Scientist: Which surface of the target, a DUF971 family protein from Candidatus Kryptonia, does this nanobody cover? Here are the sequences, each numbered sequentially along its chain rather than by an antibody scheme.

Target: MLCPTKIERVNDKLKFTWNDGYESVLSLKFLRDNCPCAVCSAERDESSLIKLPVSGQYEIKEINLVGNYGIQITWGDGHNTGIYDFEYLRNLKEE

Starting nanobody: EVQLVESGGGLVEAGGSLRLSCVASGLVSLILTMAWFRQVPGQEREFVSHISWIDGTTYYADSVKGRFTISRDNAKNAMYLQMNELKPDDTAVYYCAASRSWSSTNVTPEQYNFWGQGTQVTVSS

Colleague: It covers two strands and their adjoining loops, roughly target Pro4 to Arg9 and Ile60 to Leu65, where hydrophobic and charged side chains lie alongside accessible backbone. CDR2 meets the first stretch, CDR3 the second, and CDR1 reaches both. All structures and effects on binding here are computed from a prediction of the complex, not measured.

Scientist: The first trial changes the binder's isoleucine 54 to methionine, tryptophan 102 to phenylalanine and serine 103 to glutamate. What happens?

Colleague: It ranks far worse than the start. In CDR2, Met54 keeps a backbone hydrogen bond to target Arg9, but trades packing there for target Ile7. In CDR3, Phe102 loses touch with target Glu62, and Glu103 puts a negative charge beside that same acid. Repulsion is plausible, though the replacements can't be judged separately.

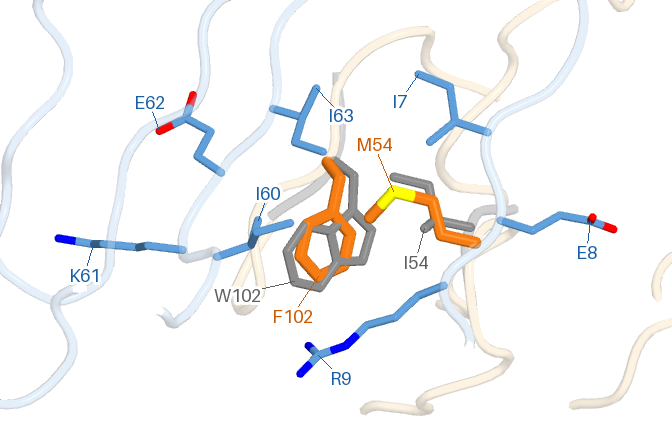
Isoleucine 54 to methionine and tryptophan 102 to phenylalanine near target Arg9 and Ile63, with old side chains gray, new ones orange and target residues blue. Throughout, dashed lines are the polar contacts of just the one model drawn; the text counts only contacts that most of the models share.

Scientist: What about leucine 27 to tryptophan, valine 28 to threonine and tryptophan 102 to phenylalanine?

Colleague: Predicted affinity increases, and this becomes the best design so far. Neither original CDR1 residue has a lasting contact. Now Trp27 lies against target Thr5 and Lys6 and hydrogen-bonds to the Thr5 backbone, while Thr28 only grazes Thr5. Phe102 keeps the backbone bond to target Ile63, and binder Ile31 gains one to Thr5. Tryptophan's broad ring and hydrogen-bond donor may suit this strand, but the credit belongs to the set.

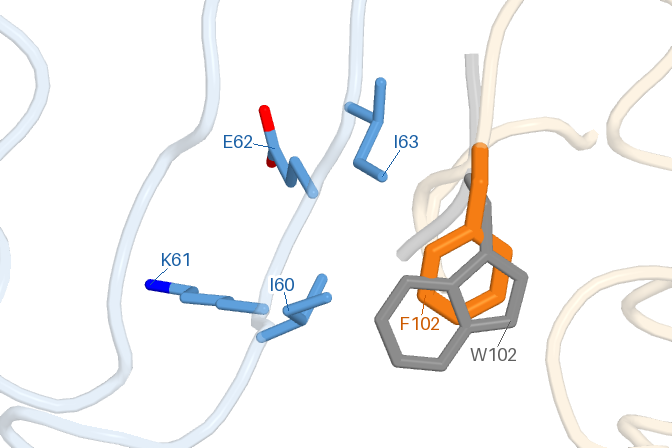
Tryptophan 102 to phenylalanine beside target Ile60, Lys61, Glu62 and Ile63.

Scientist: Building on that, how does asparagine 106 to leucine fare?

Colleague: It ranks better and is carried forward. Neither side chain at this CDR3 position has a steady hold on the target. Binder Phe102 picks up contact with target Ile60, so the loop may settle differently, but the contacts offer no direct explanation.

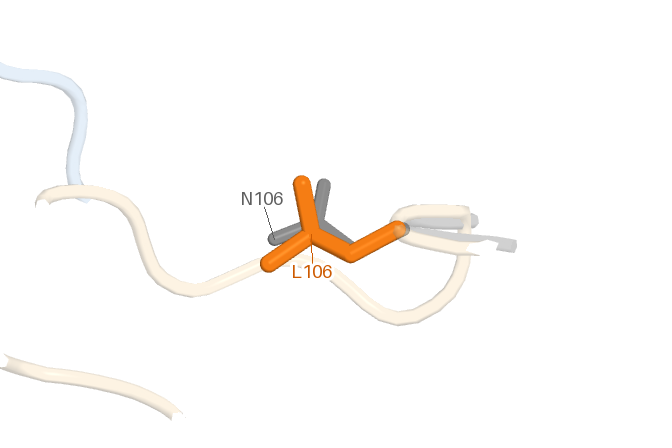
Asparagine 106 to leucine, with no target residue close enough to draw.

Scientist: And isoleucine 31 to tyrosine, serine 101 to glycine and serine 103 to arginine?

Colleague: Computed binding goes down sharply. Tyr31 loses the backbone bond to target Thr5, and Gly101 has no hydroxyl to replace serine's bond to target Asn64. Arg103 stays against target Glu62 and bonds to Asn64 itself, but a positive charge near that acid doesn't rescue the combination.

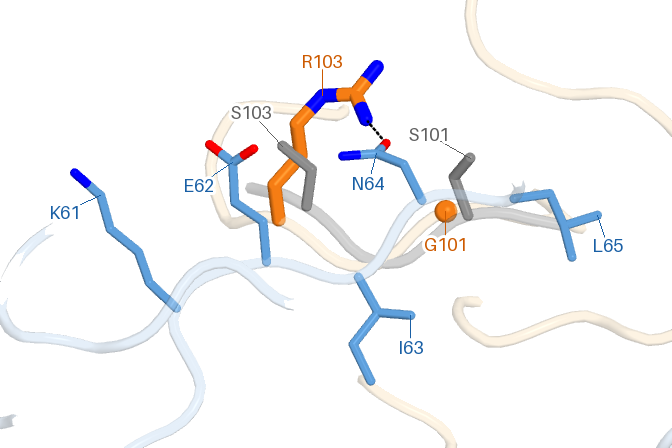
Serine 103 to arginine and serine 101 to glycine near target Glu62, Ile63 and Asn64.

Scientist: What does serine 101 to tyrosine do by itself?

Colleague: Predicted affinity is much lower than for the best design so far. Serine hydrogen-bonds to target Asn64, whereas tyrosine only rests against it. I infer that the amide favors a short polar partner, and tyrosine's hydroxyl sits too far out to substitute.

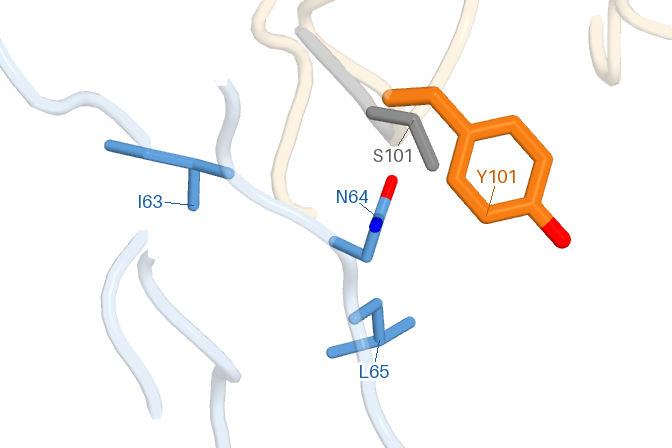
Serine 101 to tyrosine beside target Ile63, Asn64 and Leu65.

Scientist: Suppose we take serine 101 to tryptophan, phenylalanine 102 to serine and serine 103 to asparagine.

Colleague: The modelled interface deteriorates. Trp101 touches target Asn64 without the hydrogen bond. Ser102 bonds to the backbone of target Ile63 but gives up the ring's packing from Ile60 through Ile63, while Asn103 stays against target Glu62. Either loss could contribute.

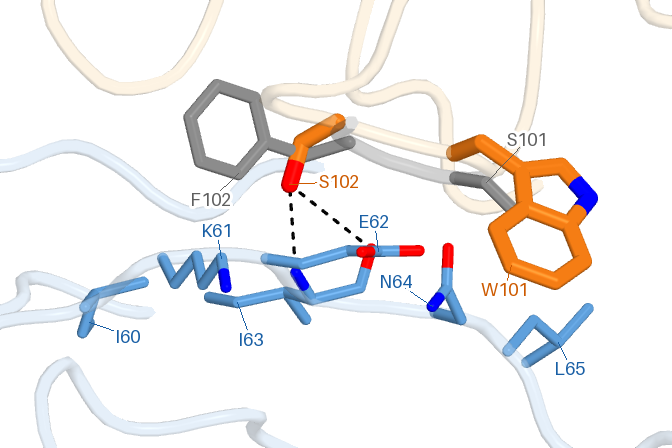
Phenylalanine 102 to serine and serine 101 to tryptophan along target Ile60 to Leu65.

Scientist: Over in CDR2, what comes of tryptophan 53 to tyrosine?

Colleague: That ranks worse. Trp53 leans on target Lys6, while tyrosine leaves it and merely brushes target Ile7 and Glu8. Lysine has a long hydrocarbon stem, which the larger ring probably covers more effectively.

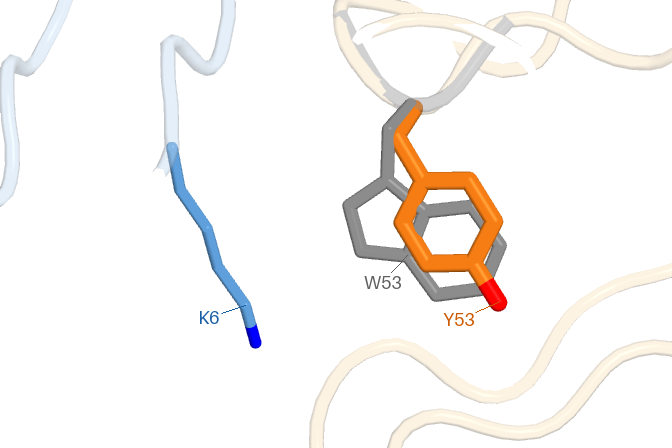
Tryptophan 53 to tyrosine beside target Lys6.

Scientist: How about isoleucine 31 to leucine, phenylalanine 102 to leucine and serine 103 to alanine?

Colleague: Predicted affinity decreases steeply. Leu31 loses the backbone bond to target Thr5, and binder Trp27 comes away from Thr5 and Lys6. Leu102 holds target Ile63 but no longer covers Ile60 to Glu62, though Ala103 still touches Glu62. These modest chemical changes disturb both strands' contacts, and none can be singled out.

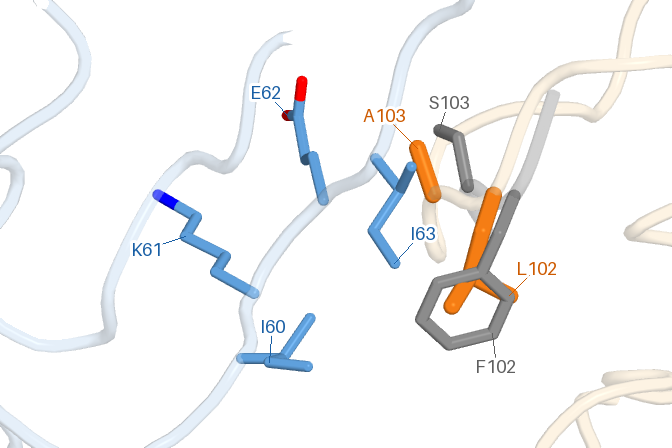
Phenylalanine 102 to leucine and serine 103 to alanine near target Ile60 to Ile63.

Scientist: What is the outcome for isoleucine 54 to asparagine?

Colleague: It ranks far worse, and the prediction finds no reliable placement for the binder. Ile54 makes a backbone bond to target Arg9 and nestles against Arg9 and Ile63. A polar amide presumably suits that partly hydrophobic spot poorly, but I can't say which contacts would survive.

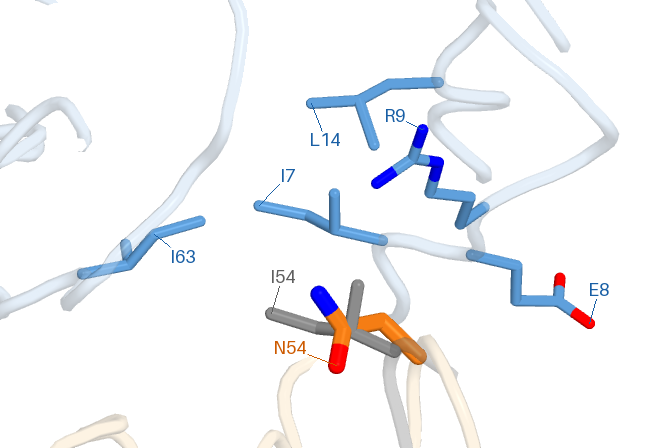
Isoleucine 54 to asparagine, with the variant laid onto the earlier design's pose near target Arg9 and Ile63.

Scientist: And serine 101 to leucine?

Colleague: Computed binding goes down. Leucine meets target Asn64, but its side chain cannot hydrogen-bond. As with tyrosine, packing seems a poor exchange for serine's bond, although the penalty is smaller here.

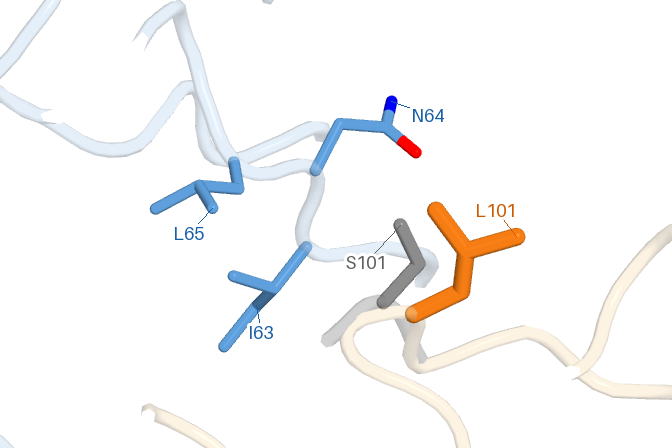
Serine 101 to leucine beside target Asn64 and its neighbors Ile63 and Leu65.

Scientist: In CDR1, what follows from leucine 32 to phenylalanine?

Colleague: Predicted affinity is lower. Both side chains sit against target Ile7 and Ile63, but with phenylalanine, binder Trp27 loses its hold on target Thr5 and Lys6. The extra bulk may shift the loop, so a hydrophobic replacement can keep its own partners and still cost contacts elsewhere.

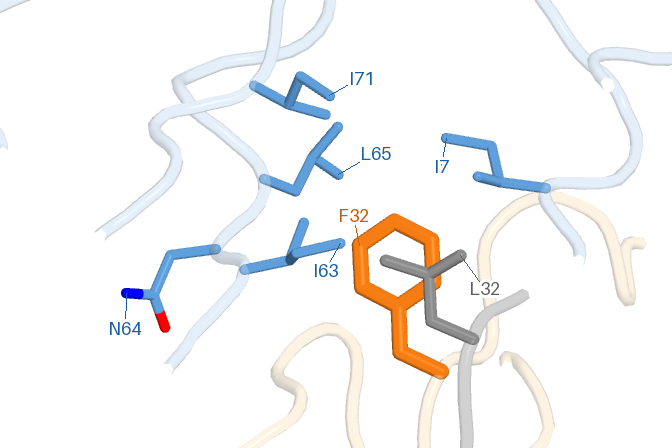
Leucine 32 to phenylalanine near target Ile7, Ile63 and Leu65.

Scientist: What happens with isoleucine 54 to proline?

Colleague: The modelled interface deteriorates badly. The backbone bond to target Arg9 survives, but proline contacts target Ile7 instead of packing against Arg9 and Ile63. That bond evidently isn't enough, and isoleucine's shape probably matters as well as its hydrophobicity.

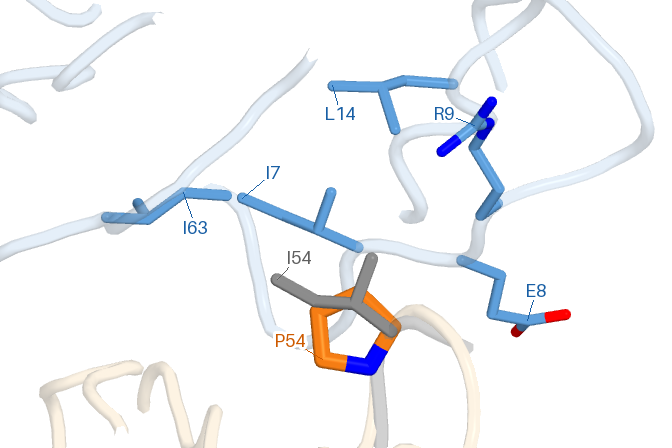
Isoleucine 54 to proline near target Ile7, Arg9 and Ile63.

Scientist: How does tryptophan 27 to glutamate compare?

Colleague: It ranks worse. Glutamate finds no lasting partner, despite the positive charge on target Lys6. The ring's packing and its bond to the backbone of target Thr5 disappear, as do binder Ile31's bond to Thr5 and the contacts of binder Trp53 and Asn74 with Lys6. This suggests Trp27 helps hold the surrounding arrangement together.

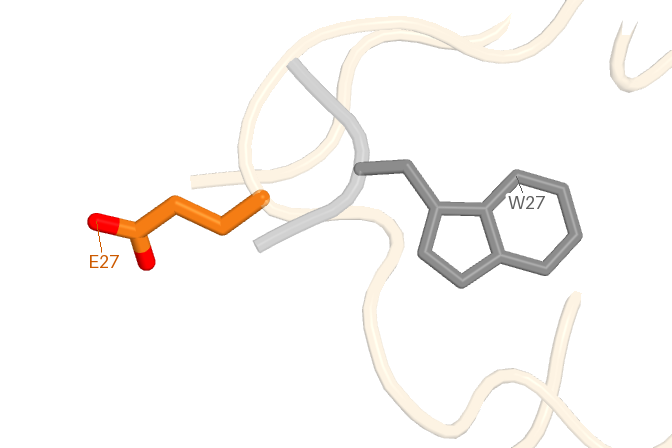
Tryptophan 27 to glutamate, with the old binder laid onto the new pose and no target residue close enough to draw.

Scientist: And leucine 30 to tryptophan?

Colleague: Predicted affinity drops a long way. Leu30 fits against target Pro4, Thr5 and Ile7, whereas tryptophan ends up at target Leu65 and Asn68. Binder Trp27 loses its contacts too. The ring is probably too large for leucine's place and rearranges CDR1.

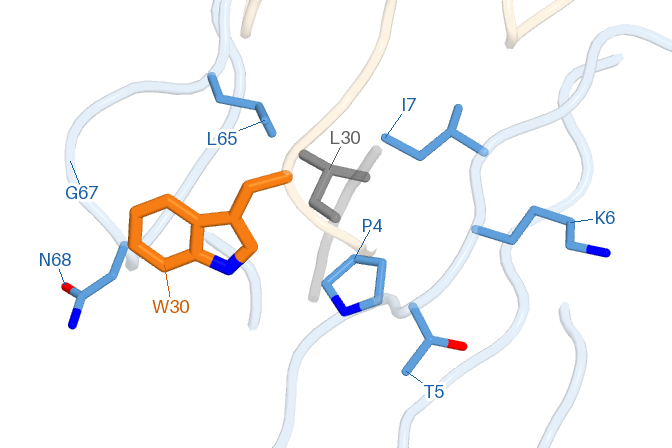
Leucine 30 to tryptophan among target Pro4, Thr5, Ile7, Leu65 and Asn68.

Scientist: What does arginine 100 to proline give?

Colleague: The modelled interface improves, making this the best design so far. Both residues lie against target Leu65, so a change of partners doesn't explain it. Proline may stiffen CDR3 in a suitable shape, or its nonpolar ring may suit leucine better than a charged side chain does.

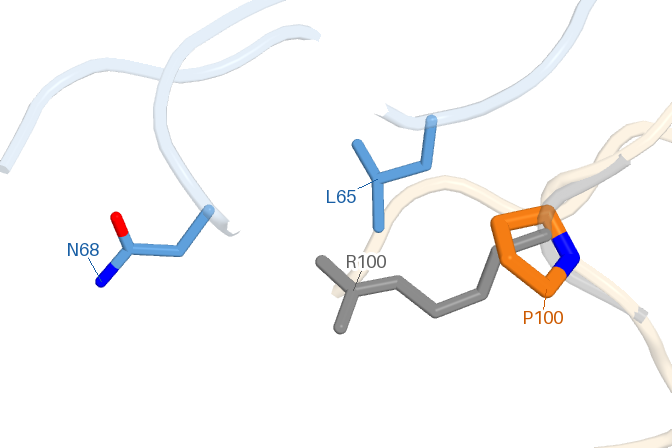
Arginine 100 to proline near target Leu65 and Asn68.

Scientist: With that in place, what about serine 29 to glycine?

Colleague: Predicted affinity is essentially unchanged, so serine stays. It only skims target Pro4 and Thr5, and glycine does likewise while also grazing target Cys3. The side chain seems to contribute little at this edge.

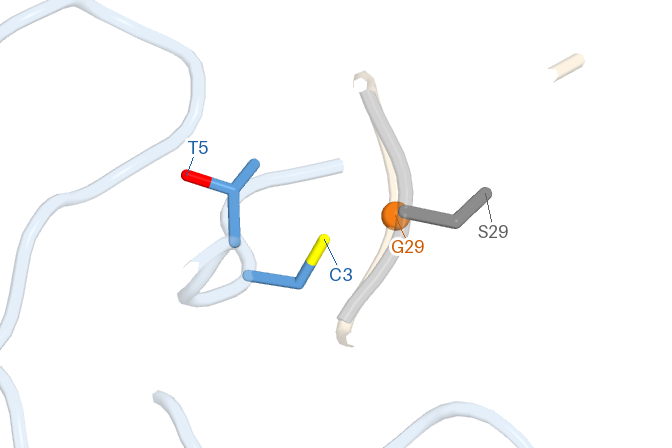
Serine 29 to glycine near target Cys3 and Thr5.

Scientist: Which design is best overall?

Colleague: The one carrying leucine 27 to tryptophan, valine 28 to threonine, arginine 100 to proline, tryptophan 102 to phenylalanine and asparagine 106 to leucine. It ranks far better than the start, with a confidently predicted interface.

Final nanobody: EVQLVESGGGLVEAGGSLRLSCVASGWTSLILTMAWFRQVPGQEREFVSHISWIDGTTYYADSVKGRFTISRDNAKNAMYLQMNELKPDDTAVYYCAASPSFSSTLVTPEQYNFWGQGTQVTVSS

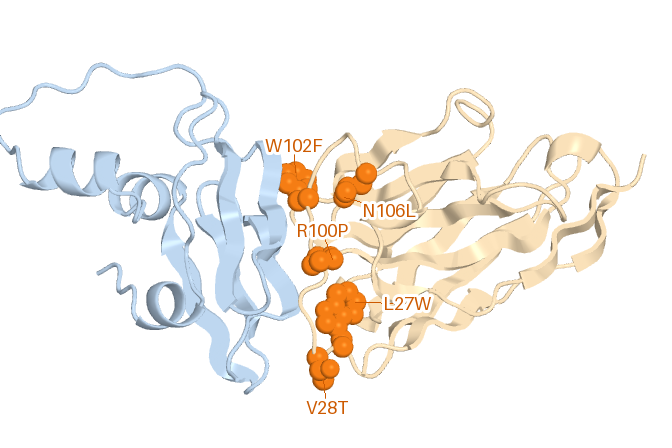
The whole final complex, with the target pale blue, the binder pale orange and side chains that differ from the start as orange spheres.

Scientist: So what does this target want from a binder?

Colleague: The predictions favor backbone hydrogen bonds to both strands, from binder Ile31 to target Thr5, Ile54 to Arg9 and Phe102 to Ile63, supported by well-fitted side chains. Around target Thr5 and Lys6, they favor tryptophans at binder positions 27 and 53, with framework Asn74 and Asn77 bonding to the lysine. The hydrophobic patch around target Pro4, Ile7 and Ile63 suits leucines at 30 and 32, with isoleucine at 54 against Arg9.

In CDR3, they favor proline at 100 against target Leu65 and serine at 101 bonding to target Asn64. The best design also has an aromatic ring at 102 spanning target Ile60 to Ile63 and serine at 103 bonding to target Glu62, though neither position is changed alone. Leucine at 106 appears to help indirectly.

They disfavor larger rings at 30 or 32, glutamate at 27, tyrosine at 53, asparagine or proline at 54, and bulky replacements that sacrifice the hydrogen bond at 101. On weaker evidence from combined replacements, they also argue against changing Ile31 or placing an acid beside target Glu62.